# A 66-residue minibinder against the UPF0102 protein Spica_0481

The target, UPF0102 protein Spica_0481 from Spirochaetales, or possibly one domain of it: MNNKKKGQNGEDRAAAYLTAQGYEIIDRNFRSNLGEIDIIAREQDTLVFIEVKAWSYFGMENLEYAVNQQKQQRIIKTAKFFLATHREYNCMTLRFDIIFIGSQGIHHLASAFMERVL

The starting binder: GISEEDFKGYLKALHMANLRLMALDKQYKEAKGDEKKRAEIREAVRKVDQFKKDLLASMKEKSKNQ

The predicted pose of the binder on its target:
């Protein structure tokens, strides 16, 4: 199975899911020297940064983003870069989500992590 | 691996832990100048962070079963 085609199919499914839930897709595959964000979307006054992960029967690596603070910081830094270069979003509430895409369905972990003082 | 039902359970537990971390982070910011309260909040955060690590470890162990 082609890993790139598999990842693109999952991201397309996540974007379709988000649109069906009423989100506006602002950007996809946003990249900077600091990292990448798969989907940037808007839910009313909330700007949501989404990582899309394939869920398989053995999806252990994919849940690491929910607990691994270093991987979370990479996403947070990339989101800050997006905001610095797209100042029209500066007043919005920020949220970091993970969407798990699998043959058995879609699982959306809203507020999967946050920028924390502690 | 783990079943979809088990996966949903792990996600629900992670979500609840994240909500608690969000509340604790807010309380920490609001407790500026109250070091006793801040120390209690730091300990609560450590416990929630440990719970999340244990949850991932539990999932890893369960995913090794055939």
């Amino acid at each position: 199975m082609n890993n790139k085609k598999k990842g693109q199919n999952g991201e397309d499914r996540a974007a379709a899911y988000l649109t069906a839930q009423g989100y506006e897709i602002i950007d996809r595959n946003f990249r900077s020297n600091l990292g990448e964000i798969d989907i940037i979307a808007r839910e009313q006054d909330t700007l949501v940064f989404i990582e899309v992960k394939a869920w398989s029967y053995f999806g252990m690596e994919n849940l690491e983003y929910a607990v691994n603070q270093q991987k979370q910081q990479r996403i947070i830094k990339t989101a800050k870069f997006f905001l610095a270069t797209h100042r029209e979003y500066n007043c919005m509430t920020l949220r970091f989500d993970i969407i798990f895409i699998g043959s058995q369905g879609i699982h959306h972990l809203a507020s999967a992590f946050m920028e924390r003082v502690l | 691996g783990i079943s979809e039902e088990d996966f949903k359970g792990y996600l629900k537990a992670l979500h609840m832990a994240n909500l608690r971390l969000m509340a604790l982070d807010k309380q920490y910011k609001e407790a500026k100048g109250d070091e006793k309260k801040r120390a209690e909040i730091r300990e609560a955060v450590r416990k929630v962070d440990q719970f999340k690590k244990d949850l991932l470890a539990s999932m890893k162990e369960k995913s090794k079963n055939q």

Let's begin with the site. On the target, W55, F100 and H107 form an aromatic patch, a nearby helical stretch presents M60, L63, E64, A66 and V67, and a C-terminal loop runs from A110 to L118. The binder's helix 1 reaches from the patch to that loop, while helix 2 runs back toward the helical stretch. None of these binders has been made or tested, so every structure and binding effect is a prediction.

Each design edits the running best and is compared with it.

## The aromatic patch

We start with F7Y+L56H, which the calculations predict to weaken binding. Binder F7 originally rests against target W55, L63, F100 and H107, and binder L56 against target L63 and V67. Both edits bring polar groups into largely hydrophobic surroundings, which may be costly. The variant has no reliable pose, however, so its contacts can't tell us.

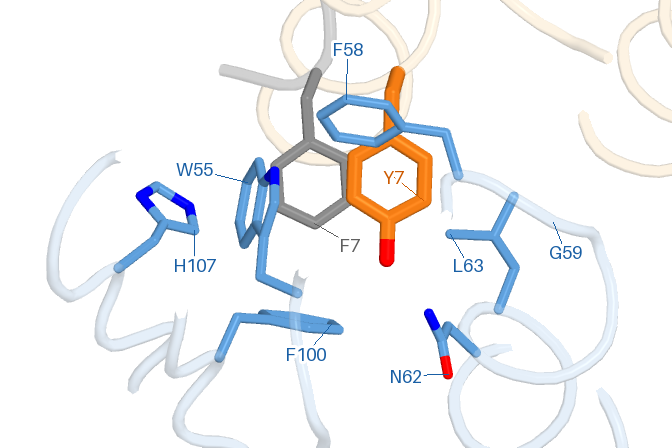
F7Y near target W55, L63, F100 and H107, with the old side chain in gray, the new one in orange and target residues in blue. Here and below, any dashes link polar atoms that lie close in one sampled model; the text goes by what most predictions agree on, which may be fewer bonds.

Now take F7Y alone: predicted affinity is compromised. The tyrosine still touches target W55 and L63, but it leaves F100 and H107 and hydrogen bonds to N62 and the G59 backbone. Binder E4 also loses target H107, and binder I2 loses its backbone hydrogen bond to target Y57. The new polar contacts apparently don't repay these losses.

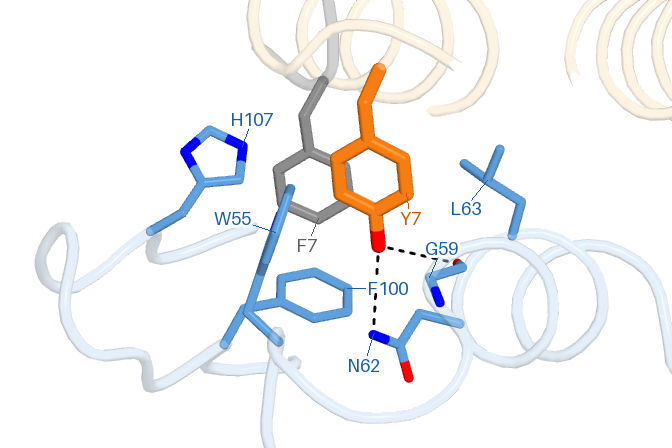
F7Y among target W55, G59, N62, L63, F100 and H107.

F7I+L11A probably impairs binding. Binder F7 and L11 both cover target F100 and H107, so shrinking them together could leave that surface poorly filled. That is only an inference, because this pose is also uncertain. We keep the starting design.

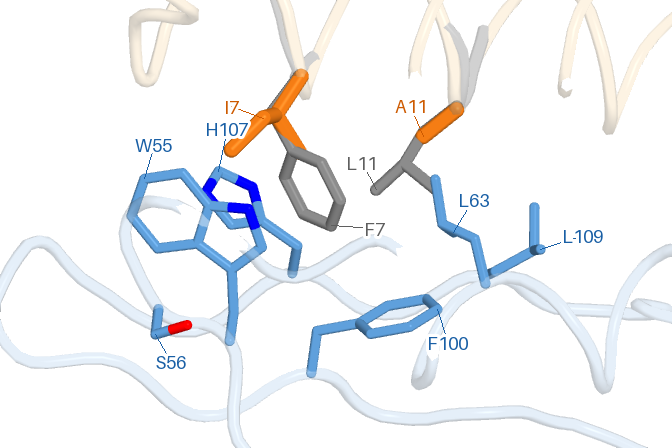
F7I+L11A, laid onto the earlier design's pose, near target W55, L63, F100 and H107.

## The target's C-terminal loop

H15A is expected to make binding no different. Binder H15 only grazes target L109 and A110, and alanine still grazes L109, so there seems little to lose at this stage. We keep the histidine.

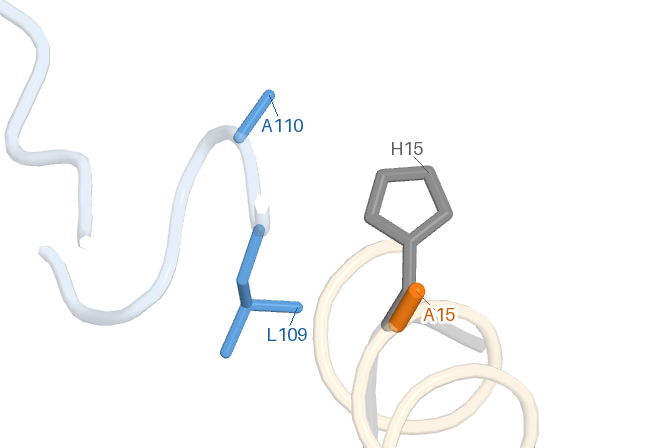
H15A beside target L109 and A110.

After I41L, the modelled interface is plausibly as stable as before. This helix 2 position in the binder just brushes target L118 with either side chain. Exchanging similar hydrophobes at the rim changes little, and we leave the edit behind.

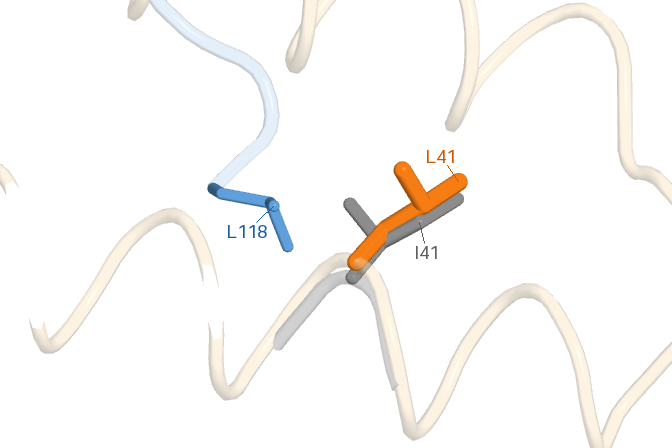
I41L beside target L118.

Next comes M22I+S63A, which is predicted to strengthen binding. Binder I22 lies against target M114, as the methionine did. In helix 2, binder S63 had only a glancing contact with target F58 and M60, whereas alanine settles against M60. Binder K60 also gains a salt bridge to target E64. Alanine suits both a helix and a nonpolar neighbor, but we can't separate the two edits. Both enter the running best.

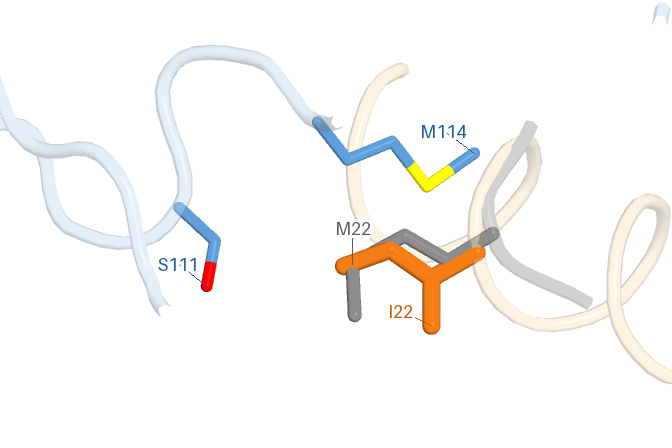
M22I near target S111 and M114.

With D25Q, predicted affinity improves. Binder D25 touched target M114 and hydrogen bonded to the V117 backbone. Glutamine keeps that bond, adds hydrogen bonds to R116 and the E115 backbone, and lies along R116 and V117. It is longer than aspartate, and its amide can donate as well as accept, which likely suits a loop with exposed backbone groups. We carry Q25 forward.

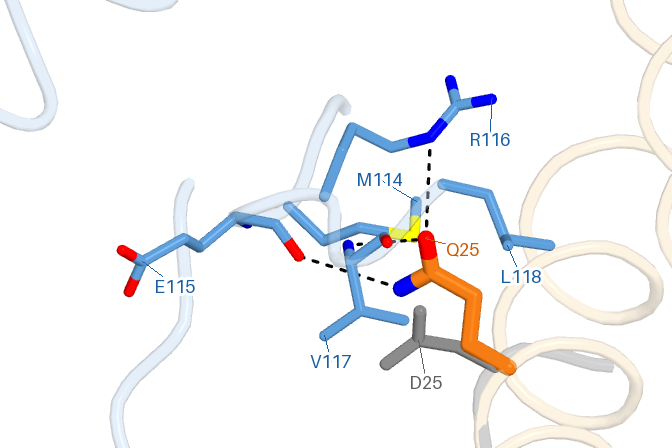
D25Q along target M114, E115, R116, V117 and L118.

N18A+I22Y probably impairs binding. Binder N18 hydrogen bonds to the backbone of target S111 and A112 and touches M114, all of which alanine hardly reaches. The tyrosine keeps target M114, adds S111 and bonds to the F113 backbone, while binder Q25 loses its hydrogen bond to target R116. The loop may miss these amide bonds more than it benefits from the ring. Neither edit stays.

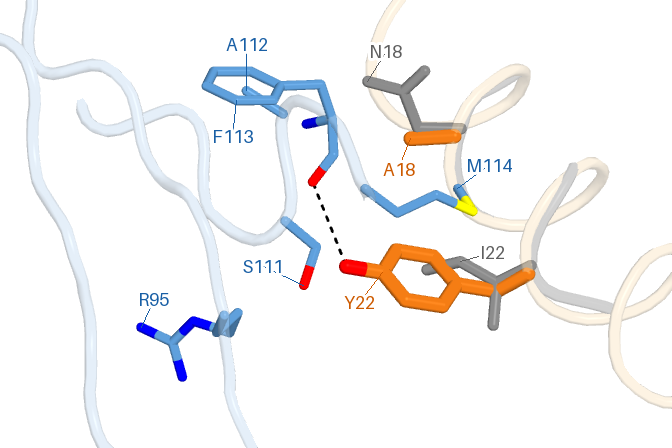
N18A+I22Y near target S111, A112, F113 and M114.

## Target H107, V67 and their neighbors

E4Q is expected to leave binding strength where it is. Binder E4 touches target W55, Q104 and H107 and hydrogen bonds to H107. Glutamine stays against W55 and H107 but bonds to the Q104 backbone instead. That looks like an even exchange, suggesting that the negative charge is dispensable. We retain E4.

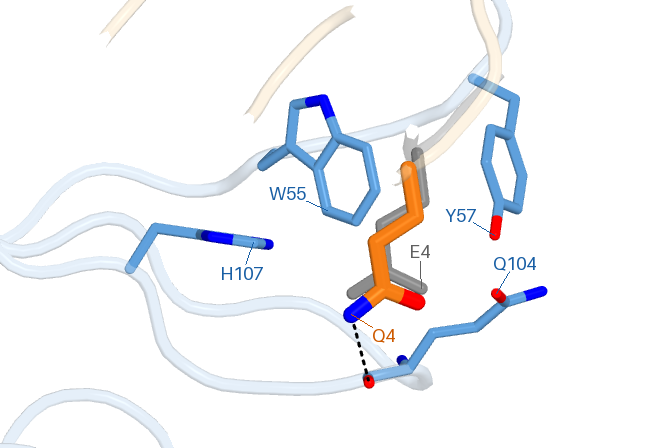
E4Q among target W55, Y57, Q104 and H107.

With K52T, the modelled interface is plausibly just as stable. Binder K52, in helix 2, leans on target V67 and hydrogen bonds to the A66 backbone; threonine drops that bond and scarcely reaches V67. Meanwhile, binder E4 and F7 leave target W55, and binder I2 and E4 pick up target F58. These changes may offset one another. The running best keeps its lysine.

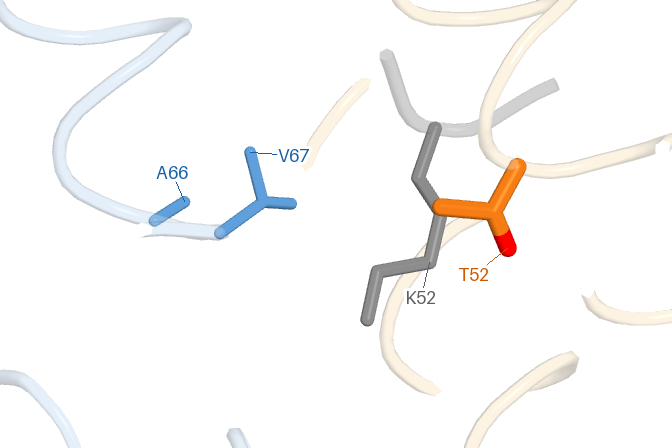
K52T beside target A66 and V67.

The calculations predict that N18S+K52L weakens binding. The shorter serine holds the target's A112 backbone but lets go of S111 and M114. Leucine keeps target V67 but has no side-chain donor for A66. Binder E4 also loses target H107. Either edit could be responsible, and we take neither.

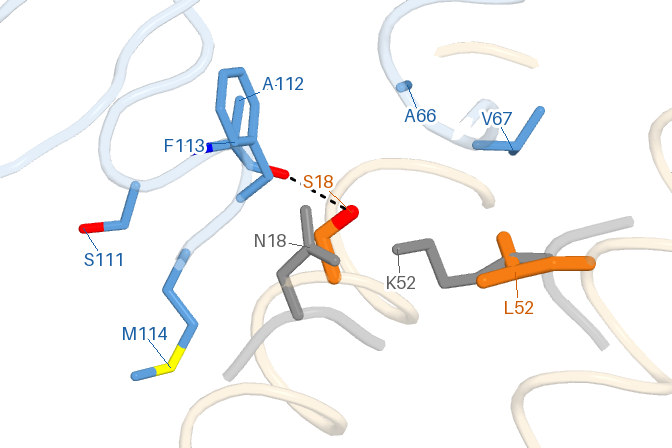
N18S+K52L near target A66, V67, S111, A112 and M114.

For N18R+L56I, predicted affinity is severely compromised. Arginine preserves the hydrogen bonds to the target's S111 and A112 backbone but loses M114. Binder L56, which lay against target L63 and E64, becomes an isoleucine touching V67 instead. Binder E4 and F7 both come off target H107. Perhaps the new shapes disturb how the helices sit; retaining those backbone bonds is evidently not enough. We drop both edits.

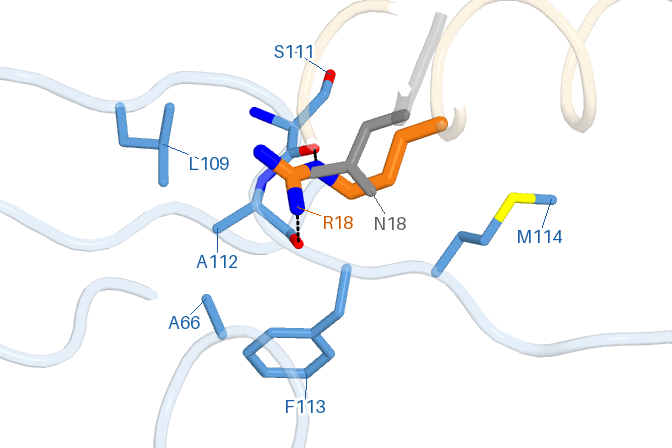
N18R near target S111, A112, F113 and M114.

## Both ends of helix 1

F7Y+Y10W probably impairs binding a great deal. This time Y7 keeps the phenylalanine's partners and adds target F58. Binder Y10 had no consistent target contact, while tryptophan reaches target L63 and A66. Yet binder E4 loses target W55 and H107. It lost H107 with F7Y alone too, so extra bulk here may displace the start of the helix. The running best stands.

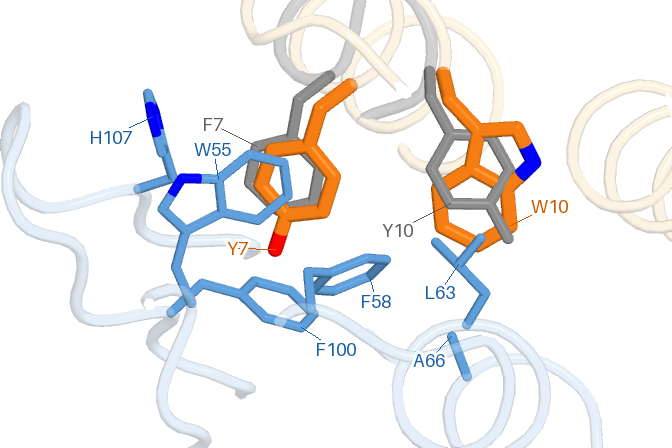
F7Y+Y10W among target W55, F58, L63, A66, F100 and H107.

F7L+K29I is expected to make binding stronger. Leucine keeps target W55 and H107 while giving up L63 and F100. At the far end, binder K29 only skimmed target V117, and isoleucine has no lasting contact. The gains appear elsewhere: binder Y10 hydrogen bonds to the target's L63 backbone, and binder Q25 and R42 meet target L118. A smaller residue at 7 may let the helix settle better, though neither edit is tried alone. Both join the running best.

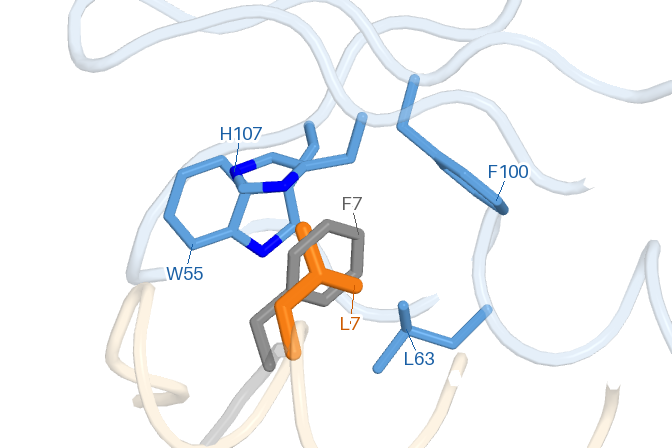
F7L among target W55, L63, F100 and H107.

After E4D+Q25D, the modelled interface is plausibly far less stable. Both side chains get shorter. D4 still hydrogen bonds to target H107 but no longer packs against it, W55 or Q104. D25 bonds to the target's V117 and L118 backbone but loses the hydrogen bonds to E115 and R116. This fits our earlier preference for glutamine at 25, although E4D may share the cost. We keep E4 and Q25.

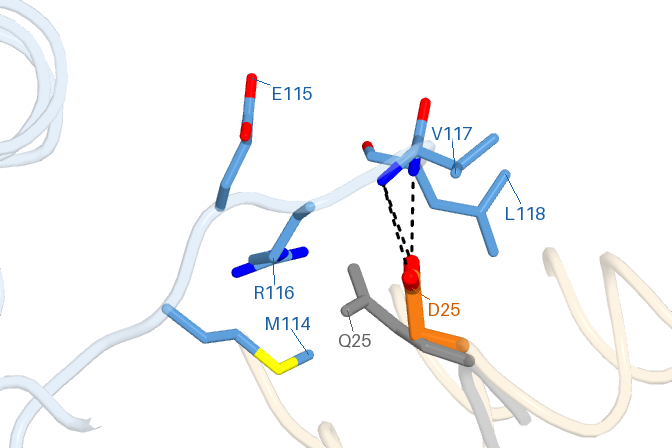
Q25D along target M114, E115, R116, V117 and L118.

## The target's helical stretch and Y57

K52L, now on its own, is predicted to weaken binding sharply. Locally we see little reason, since lysine and leucine both rest on target V67 in this background. Farther away, binder I2 and H15 lose their hydrogen bonds to the backbone of target Y57 and A110, and binder N18 leaves target M114. Threonine was tolerated in an earlier background, so this position may prefer a polar residue without needing a charge. K52 stays.

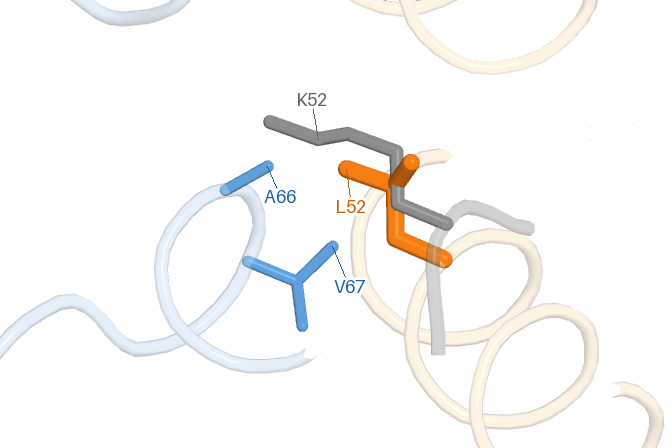
K52L beside target A66 and V67.

With Y10I+A63F, predicted affinity is compromised. Binder Y10 now both touches target L63 and bonds to its backbone, whereas isoleucine hardly reaches it and has no hydroxyl. At binder position 63, phenylalanine meets target Y57 instead of M60, and binder I2 loses its backbone bond to Y57. Either change could account for the result, and both are set aside.

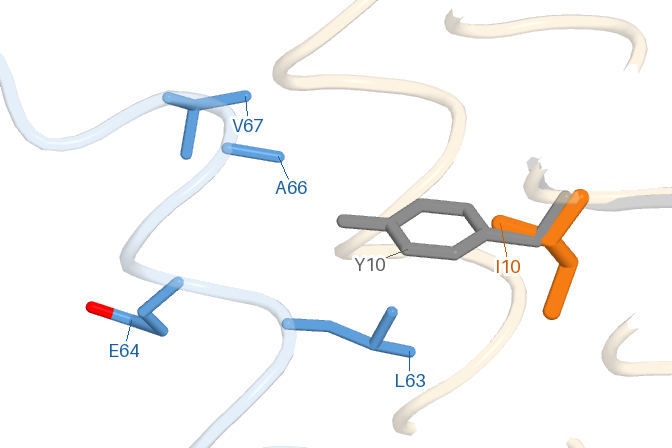
Y10I near target L63, E64, A66 and V67.

G1E probably impairs binding. The binder's first residue goes from grazing target Y57 to lying against it. But binder I2 again loses its backbone bond there, binder E4 leaves target W55, and binder L56 leaves target V67. A side chain at position 1 may get in the way of the backbone pairing, so we keep glycine.

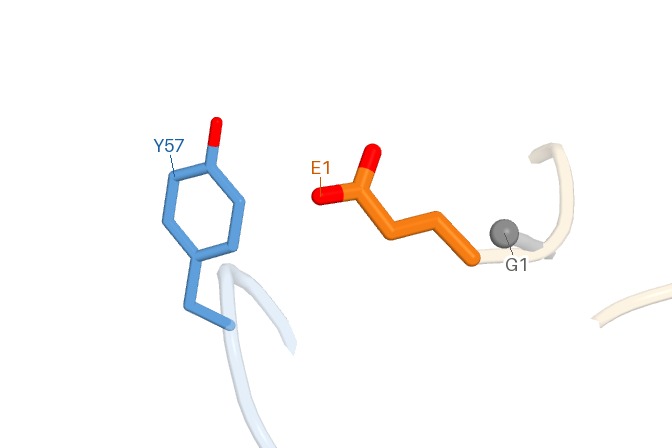
G1E beside target Y57.

Y10H is expected to make binding weaker. Histidine holds no steady contact with the target, so both the packing and the hydrogen bond at target L63 disappear. It is aromatic and polar, but presumably too short to do tyrosine's job. We retain Y10.

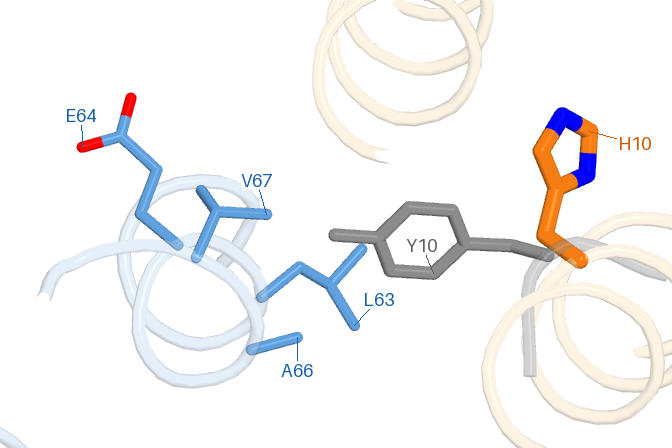
Y10H near target L63, E64, A66 and V67.

## What this target wants

The best design overall carries F7L+M22I+D25Q+K29I+S63A. It is predicted to bind far better than the start, and its modelled pose is a confident one.

Its sequence: GISEEDLKGYLKALHMANLRLIALQKQYIEAKGDEKKRAEIREAVRKVDQFKKDLLASMKEKAKNQ

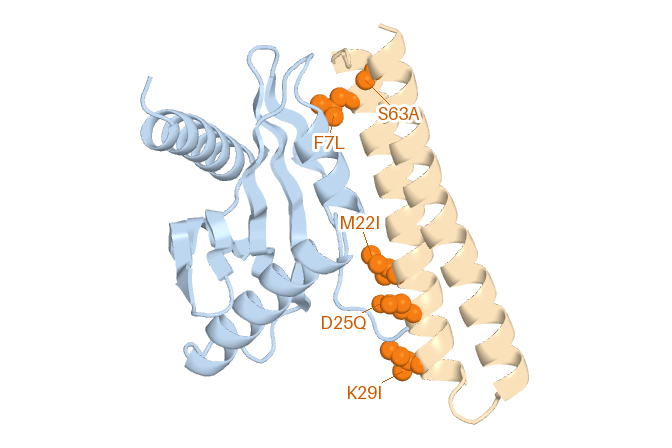
The final complex, with the target in pale blue, the binder in pale orange and side chains that differ from the start as orange spheres.

At the aromatic patch, the predictions favor binder L7 against target W55 and H107, L11 over target F100 and H107, and a glutamate or glutamine at 4. They also favor glycine at 1, with binder I2 paired to the backbone of target Y57.

Along the C-terminal loop, they favor amides that reach the target's backbone: N18 and, most clearly, Q25. Hydrophobic binder residues L21 and I22 cover target M114, and binder D49 forms a salt bridge with target R116. At the helical stretch, the preferred arrangement has binder Y10 bonding to the target's L63 backbone, a polar residue at 52, L56 against target L63 and V67, and a small A63 against target M60. Remember that the edits at 7, 22, 29 and 63 earned their places only in pairs.

The predictions argue against tyrosine at 7, leucine at 52, histidine at 10, glutamate at 1 and a return to aspartate at 25. Every design that replaced N18 or L56 also fared worse, though always alongside another edit. Above all, they favor reading the whole interface, because an edit can gain a contact nearby while costing others at target Y57 or H107.